Substitutions in a nanobody designed against a bacterial DUF433 protein

The starting design is a nanobody that sits with all three of its binding loops (CDRs) against a largely helical patch of a bacterial DUF433 domain-containing protein. The structures here are modeled, so read every binding effect as a prediction rather than a measurement.

Target sequence: MTQSQLEQQLLSLTPVEKAQAIQILTQTLQNETSGITKTPGVCGGAACIANTRIPVWVLVGYRRLKISDAELLKCYPTLTAIDLVNAWAYAAAYGEEIEQAIRDNEQG

Starting nanobody: QVQLVESGGGLVQAGGSLRLSCAASGFPGDSYVMAWFRRAPGKEREFVAAIIWAIGSTYYADSVKGRFTISRDHAKNTVSLQMNSLRPEDTAVYYCAADTLDNYRLRRPSLYGYWGQGTRVTVSA

Predicted structure:
Amino acid sequence: MTQSQLEQQLLSLTPVEKAQAIQILTQTLQNETSGITKTPGVCGGAACIANTRIPVWVLVGYRRLKISDAELLKCYPTLTAIDLVNAWAYAAAYGEEIEQAIRDNEQG
Amino acid sequence: QVQLVESGGGLVQAGGSLRLSCAASGFPGDSYVMAWFRRAPGKEREFVAAIIWAIGSTYYADSVKGRFTISRDHAKNTVSLQMNSLRPEDTAVYYCAADTLDNYRLRRPSLYGYWGQGTRVTVSA
């Protein structure tokens, strides 16, 4: 892929697609194998930390309970700080999705 | 295998105090929440209190806030519920519950996979 082709592809993205691309690139630049994935049959298809059953909306819910990143890493010792960075980036990019998931959980 | 065993229930007069204890075994690591629920005759299970084991953060039902205190003892792998200023409406079977941290809604009994057999608390007028 040429530099010009890459630039053309990136510039054609919607704002949401650009946020997703930034998340992907951040993971690869940090030599990171995990990210945020949606898998049918895993947590109802909710966005999760990759290779886990930990939904982003759950982590956001705990953050609203004033649980710090350091405390979250103690609660989920298999997670890394990079996993939380990815979760917060996802929540920033897809805030309405996360808010809807939280509202649905509050109703149920 | 996770096992939860409650103790400390009994009969007490209104205004009195009781301390419930729940011994936990079989949990791998510290990645869990423990809670107390209660069931009064003819009612559904009601949330009482919860504690996130790894960090000690506590949560209470409004009906018990200020009267009940949940605490943990890492050395004994136990959670305790100190119940002060007891009222007749506190009469119930009290259940210890536990699960992994897979939902921040710690007040829902359906989110807990491990339950003790319960200990009866009776508060006389």

Numbering runs sequentially along each chain, not by an antibody scheme, and target residues are always labeled as such. In CDR1, S31 hydrogen-bonds to the backbone of target C75. In CDR2, I52, I55 and Y59 cover target Y62, L65, I67, E71, K74 and C75. In CDR3, L101 meets target C75 and Y76, N103 and Y104 lie around target W57 and Y62, and R105 and R108 reach the target's C-terminal end. This design begins as the current lead, the best so far, on which each round builds.

Round 1 makes L106P in CDR3, where the leucine only grazes target Y62. Carrying L106P, the modeled complex appears less stable than the current lead. The variant cannot be placed reliably, so its contacts are unknown. Proline restricts the backbone and removes an amide hydrogen, which may distort the loop.

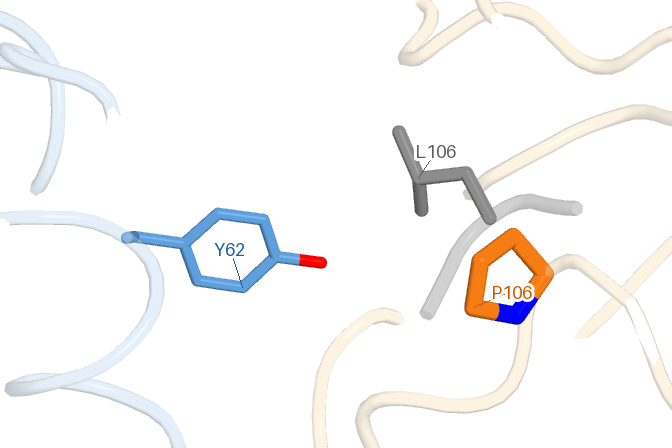
L106P beside target Y62, with the old side chain in gray, the new one in orange and the target in blue. Here and below, any dashes link polar atoms that lie close in one sampled model; the text counts only contacts that most of the models share.

Round 2 makes R107V, at a CDR3 arginine with no consistent target contact. The predicted verdict is neutral. Valine finds no lasting contact either, which probably explains why losing a long, charged side chain matters so little. The current lead keeps R107.

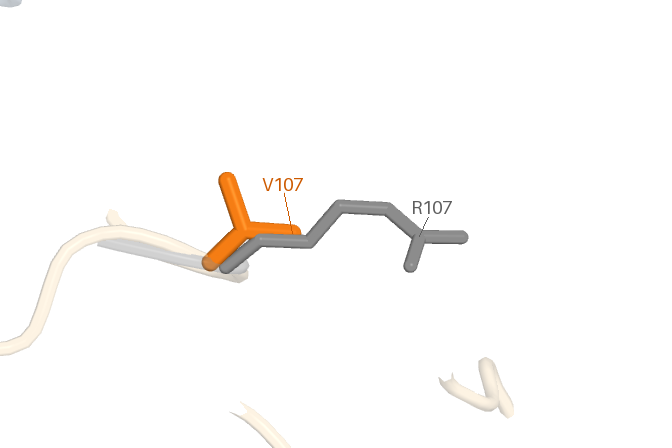
R107V, with the old binder laid onto the new pose and no target residue near enough to draw.

Round 3 combines L101D+D102T+L106I. L101 rests against target C75 and Y76, its backbone hydrogen-bonding to the latter, while D102 and L106 brush target V58 and Y62, respectively. Our calculations indicate that the set disfavors complex formation. No dependable pose emerges. A carboxylate in leucine's nonpolar setting is a plausible cost, though the three substitutions cannot be separated.

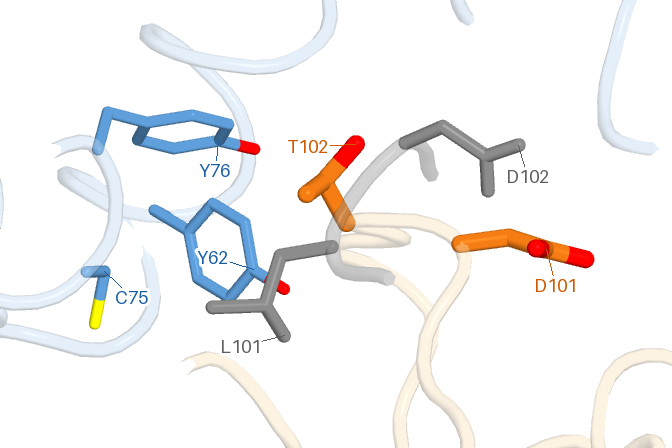
L101D+D102T with target Y62, C75 and Y76.

Round 4 tries L101H alone, again replacing the leucine against target C75 and Y76. In a word, the prediction is worse. The histidine's contacts are unresolved, but it is more polar than leucine, as aspartate is, suggesting that this spot prefers a hydrophobic side chain.

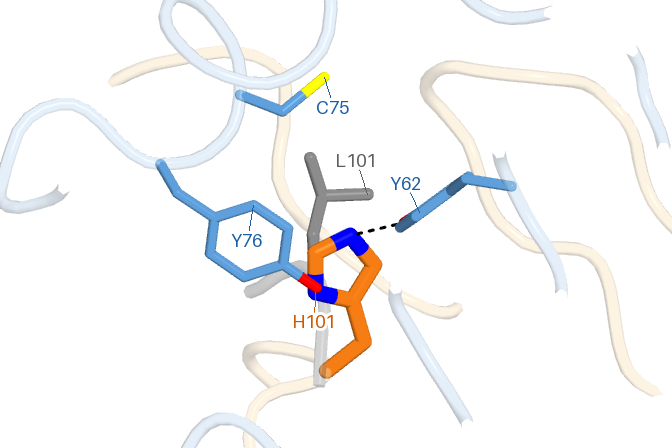
L101H with target Y62, C75 and Y76.

Round 5 makes D102W+Y104F+L106N. Y104 lies against target W57, G61, Y62 and L65, whereas the other two only skim the target. Against the current lead, predicted binding is weaker, and the pose is uncertain. Phenylalanine keeps the ring and drops the hydroxyl, but the added bulk at 102 or polarity at 106 could equally be responsible.

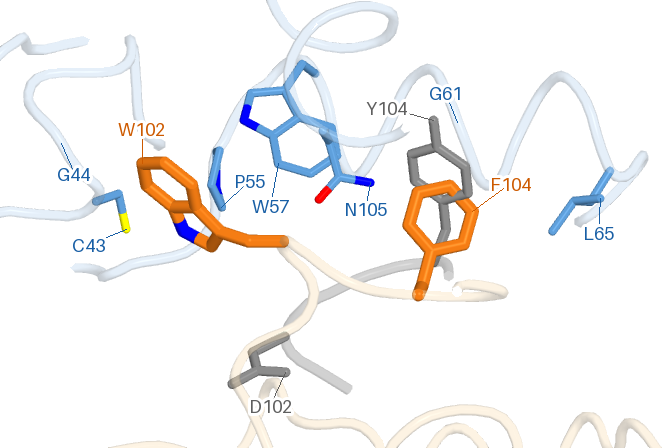
Y104F+D102W with target residues including W57, G61, L65 and N105.

Round 6 makes I52A+Y104P+R108K. Besides the tyrosine, this replaces I52, which touches target Y62, and R108, which hydrogen-bonds to the backbone of target E106 and G108. With these substitutions, the computed complex appears less stable than the current lead. Its contacts cannot be trusted, but alanine and proline offer less packing surface, and lysine may bridge backbone carbonyls less well than arginine.

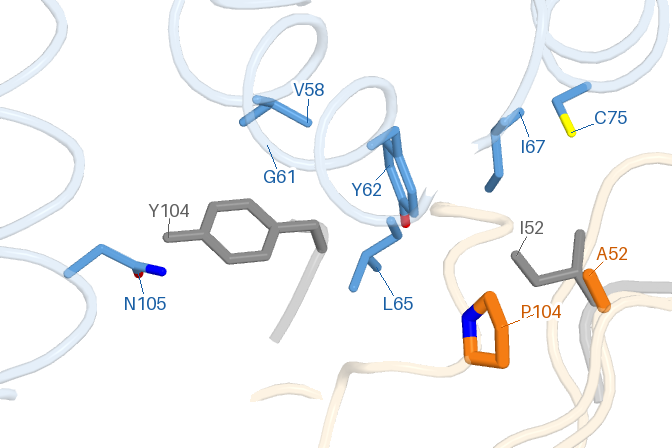
Y104P+I52A laid onto the earlier design's pose, near target G61, Y62, L65 and I67.

Round 7 makes S31T+I55M+Y59F. S31 bonds to the backbone of target C75, I55 nestles among target I67, E71, K74 and C75, and Y59 leans on target L65. The computed verdict is a loss, with no settled placement. Each substitution is chemically conservative, so this side of the interface may be sensitive to exact shape.

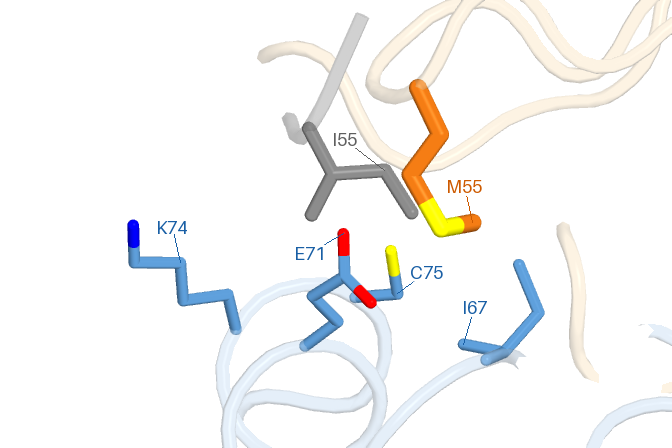
I55M with target I67, E71, K74 and C75.

Round 8 makes P28T+G29D+R105L. The two CDR1 residues have no regular target contact, while R105 lies along target N105 and E106 and hydrogen-bonds to the former's backbone. Our calculations indicate that the set favors complex formation, and it becomes the current lead. L105 keeps the packing without the hydrogen bond, R108 now bonds to the backbone of target N105, and Y104 gains contact with target E106. CDR3 may be settling more closely against the helix end, though the CDR1 substitutions could contribute indirectly.

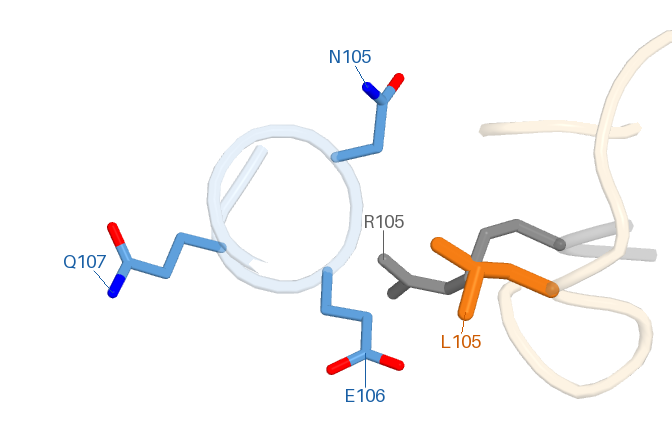
R105L with target N105, E106 and Q107.

Round 9 makes I52R+I55V, at the isoleucines facing target Y62 and the patch around target C75. In a phrase, the prediction is far worse. No reliable contacts can be read. Putting a long, charged arginine into nonpolar packing is the more drastic change and may be costly, but this round isolates neither substitution.

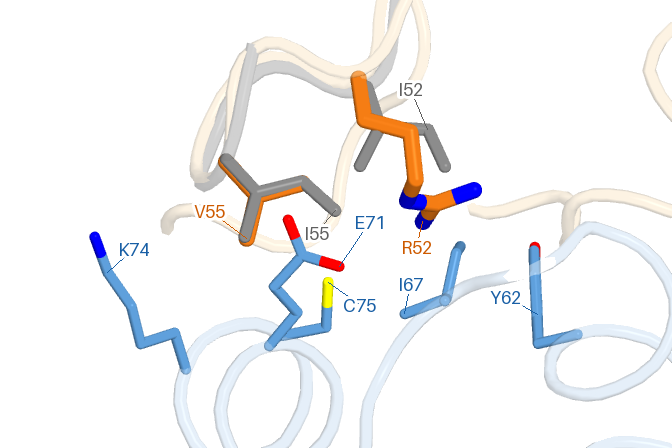
I52R+I55V laid onto the earlier design's pose, with target Y62, I67, E71, K74 and C75.

Round 10 makes V33T, at a CDR1 valine with no persistent target contact. Compared with the current lead, expected binding is far weaker, and the placement becomes doubtful. The contacts do not explain this. Threonine swaps a methyl for a hydroxyl, which might disturb the nanobody's own packing beneath its loops.

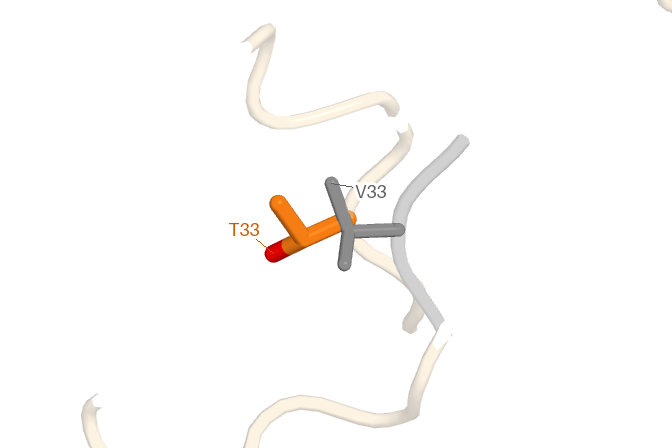
V33T, with no target residue near enough to draw.

Round 11 makes Y104W. In the current lead, the tyrosine touches target W57, G61, Y62, I102 and E106, hydrogen-bonding to that glutamate. Carrying Y104W, the modeled complex appears less stable. Tryptophan has no well-defined position here, but its larger ring system probably fits poorly and cannot reproduce the geometry of tyrosine's hydroxyl.

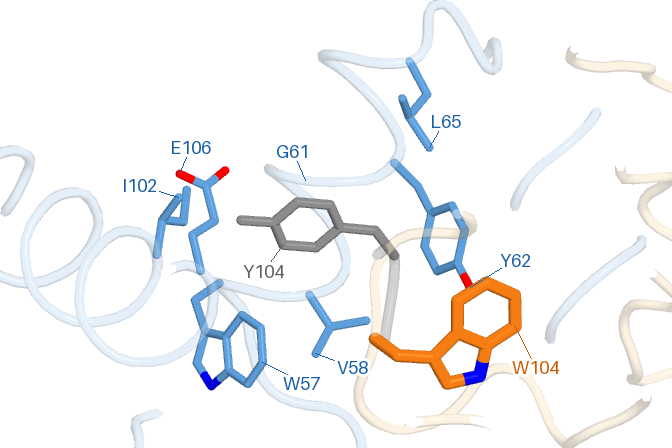
Y104W laid onto the earlier design's pose, near target W57, G61, Y62, I102 and E106.

Round 12 makes L105N, replacing the leucine that rests on target N105 and E106. The predicted verdict is a gain, and L105N joins the current lead. The new asparagine only brushes those residues, yet Y104 now touches and hydrogen-bonds to target N105, and A54 meets target C75. The benefit seems indirect: a compact polar residue at 105 may let its neighbors seat better.

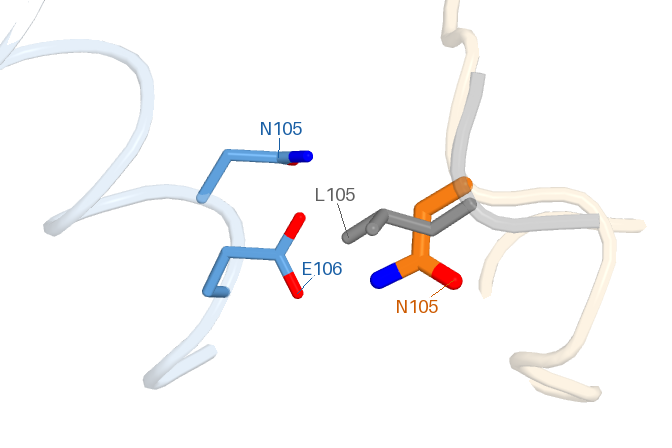
The nanobody's L105N with target N105 and E106.

Round 13 makes I55Y+N103M+Y104T. I55 occupies the patch around target C75. N103 touches target W57 and hydrogen-bonds to target N105 and, through its own backbone, target Y62. Y104 bonds to target N105 and E106. Our calculations indicate that the set strongly disfavors complex formation. The pose is unresolved, and crowding at 55, a lost amide at 103 and a lost ring at 104 are all plausible costs.

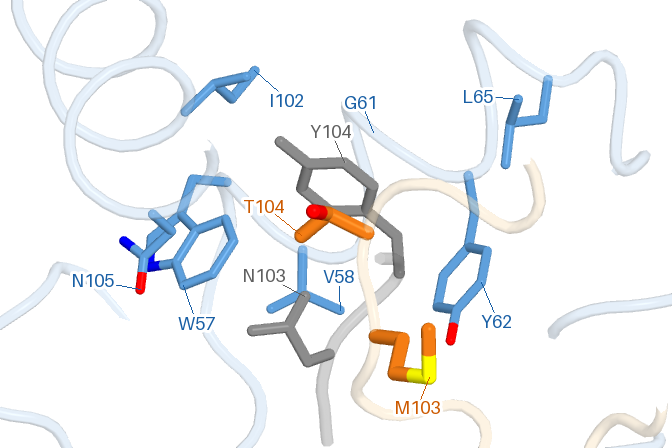
N103M+Y104T with target residues including W57, Y62, I102 and N105.

Round 14 makes S57D+Y59A+Y104N. S57 in CDR2 grazes target I67 and E71, Y59 covers target L65, and Y104 spans from target W57 to target E106. Summed up briefly, the prediction is much worse, with no trustworthy arrangement. Removing two aromatic rings likely sacrifices packing, and the aspartate may be repelled by target E71.

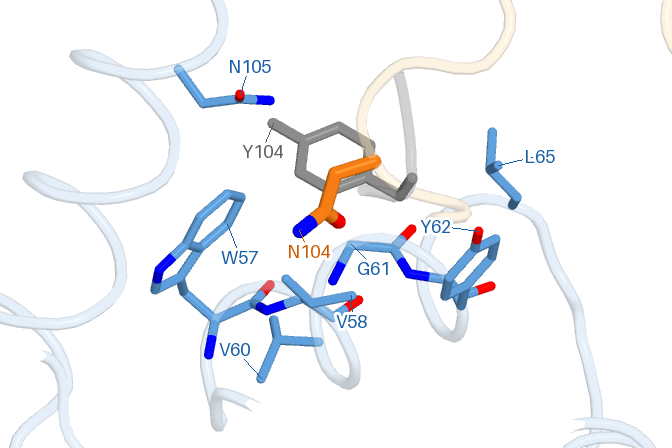
Y104N laid onto the earlier design's pose, near target W57, G61, Y62, L65 and N105.

Round 15 makes S31G+I55Y+Y104W, changing the serine and isoleucine that meet target C75 and the tyrosine beside target W57. Versus the current lead, predicted binding is far weaker. The new contacts are uncertain. Glycine removes a hydroxyl and loosens the backbone, while the two larger side chains may overfill their sites.

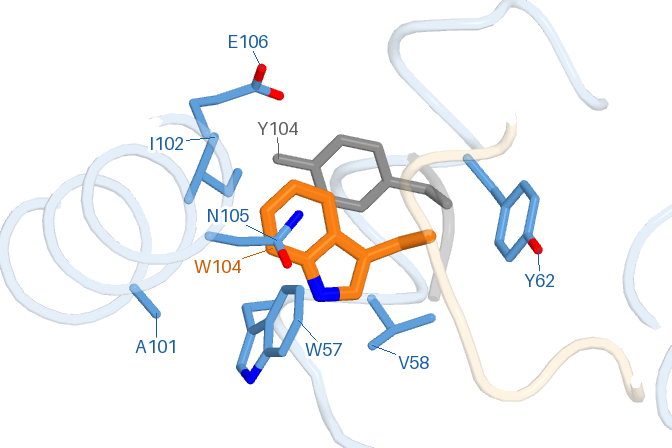
Y104W laid onto the earlier design's pose, near target W57, Y62, I102, N105 and E106.

Round 16 returns to Y104W alone, now that the tyrosine hydrogen-bonds to both target N105 and E106. With tryptophan there, the computed complex appears far less stable than the current lead and again lacks a clear pose. The penalty exceeds that of round 11, perhaps because a better-seated tyrosine has more to lose. This substitution could by itself account for round 15.

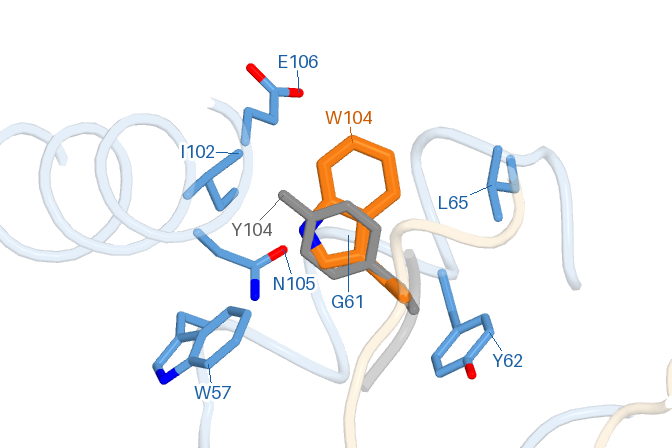
Y104W with target residues including W57, G61, Y62, N105 and E106.

Round 17 makes N103L+Y104L, at two residues that each touch target W57 and hydrogen-bond to target N105. The modeled verdict is a large loss. Neither leucine can be located with confidence. Their side chains cannot form hydrogen bonds, which suggests that hydrophobic bulk alone does not satisfy this site.

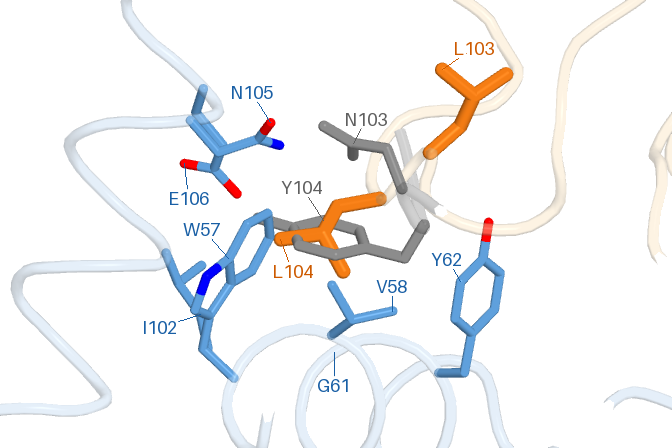
N103L+Y104L with target residues including W57, Y62, N105 and E106.

Round 18 makes I55K+Y104D. The isoleucine's neighbors include target I67 and K74, and the tyrosine's include target W57 and E106. Our calculations indicate that the pair strongly disfavors complex formation, leaving the binding geometry undetermined. Both put charge into packed positions, and each may face a like charge, lysine near target K74 and aspartate near target E106.

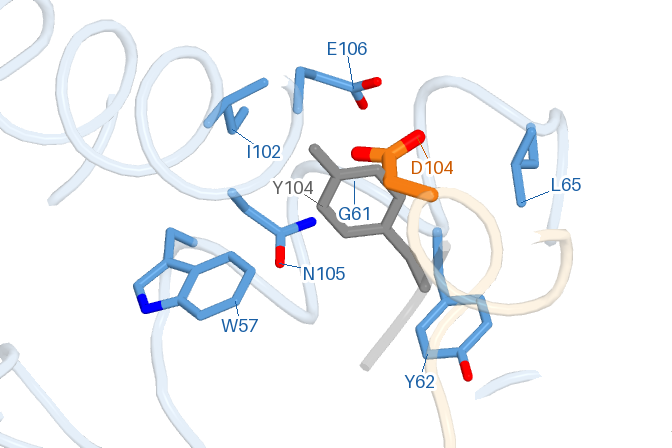
Y104D laid onto the earlier design's pose, near target W57, Y62, I102, N105 and E106.

Round 19 makes I55V+D99K. I55 contacts target I67, E71, K74 and C75, while D99 in CDR3 has no sustained target contact. In short, the prediction is far better, and both substitutions are kept. V55 retains target E71, K74 and C75, and I52 takes over the contact with target I67. K99 just reaches target Y62. Y59 gains a hydrogen bond to the backbone of target L65, and the backbone of L101 gains one to target Y62. The smaller valine, the charge reversal or both may let the loops settle closer. Since valine is accommodated here, I52R looks the likelier cause of the loss in round 9, although the backgrounds differ.

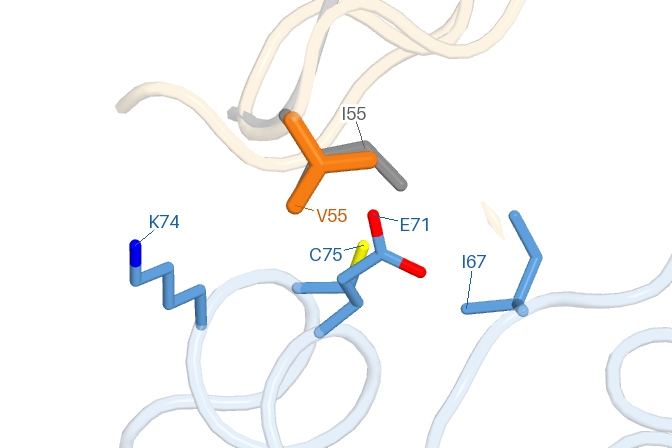
I55V with target I67, E71, K74 and C75.

The best design overall carries P28T+G29D+I55V+D99K+R105N, with position 105 reached by way of leucine. It is predicted to bind far better than the start, and its interface is modeled with confidence.

Final nanobody: QVQLVESGGGLVQAGGSLRLSCAASGFTDDSYVMAWFRRAPGKEREFVAAIIWAVGSTYYADSVKGRFTISRDHAKNTVSLQMNSLRPEDTAVYYCAAKTLDNYNLRRPSLYGYWGQGTRVTVSA

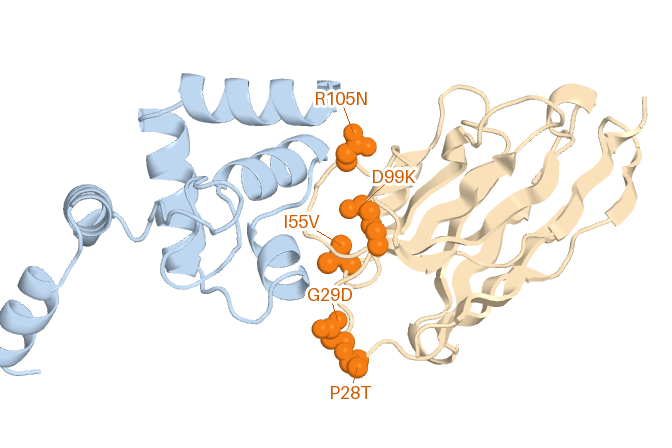
The whole final complex, with the target pale blue, the nanobody pale orange and side chains that differ from the start as orange spheres.

The predictions favor a binder built around tyrosine at 104, which fits among target W57, G61, Y62 and I102 while hydrogen-bonding to target N105 and E106. Every variant replacing it fares worse, though only tryptophan is tested alone. Around it, they favor a hydrophobic leucine at 101 against target Y62, C75 and Y76, an asparagine at 103 for target N105, and an arginine at 108 for the target's C-terminal backbone. At 105, a small polar asparagine does better than leucine.

On the other flank, the favored design has serine at 31 bonding to the backbone of target C75, aliphatic residues of modest size at 52, 54 and 55, and tyrosine at 59 on target L65, although the evidence here comes from combined substitutions. The predictions argue against charge at 52, 55, 101 or 104, extra bulk at 55 or 104, and proline at 106. They also favor keeping valine at 33, where even a small polar change away from the target is computed to be costly.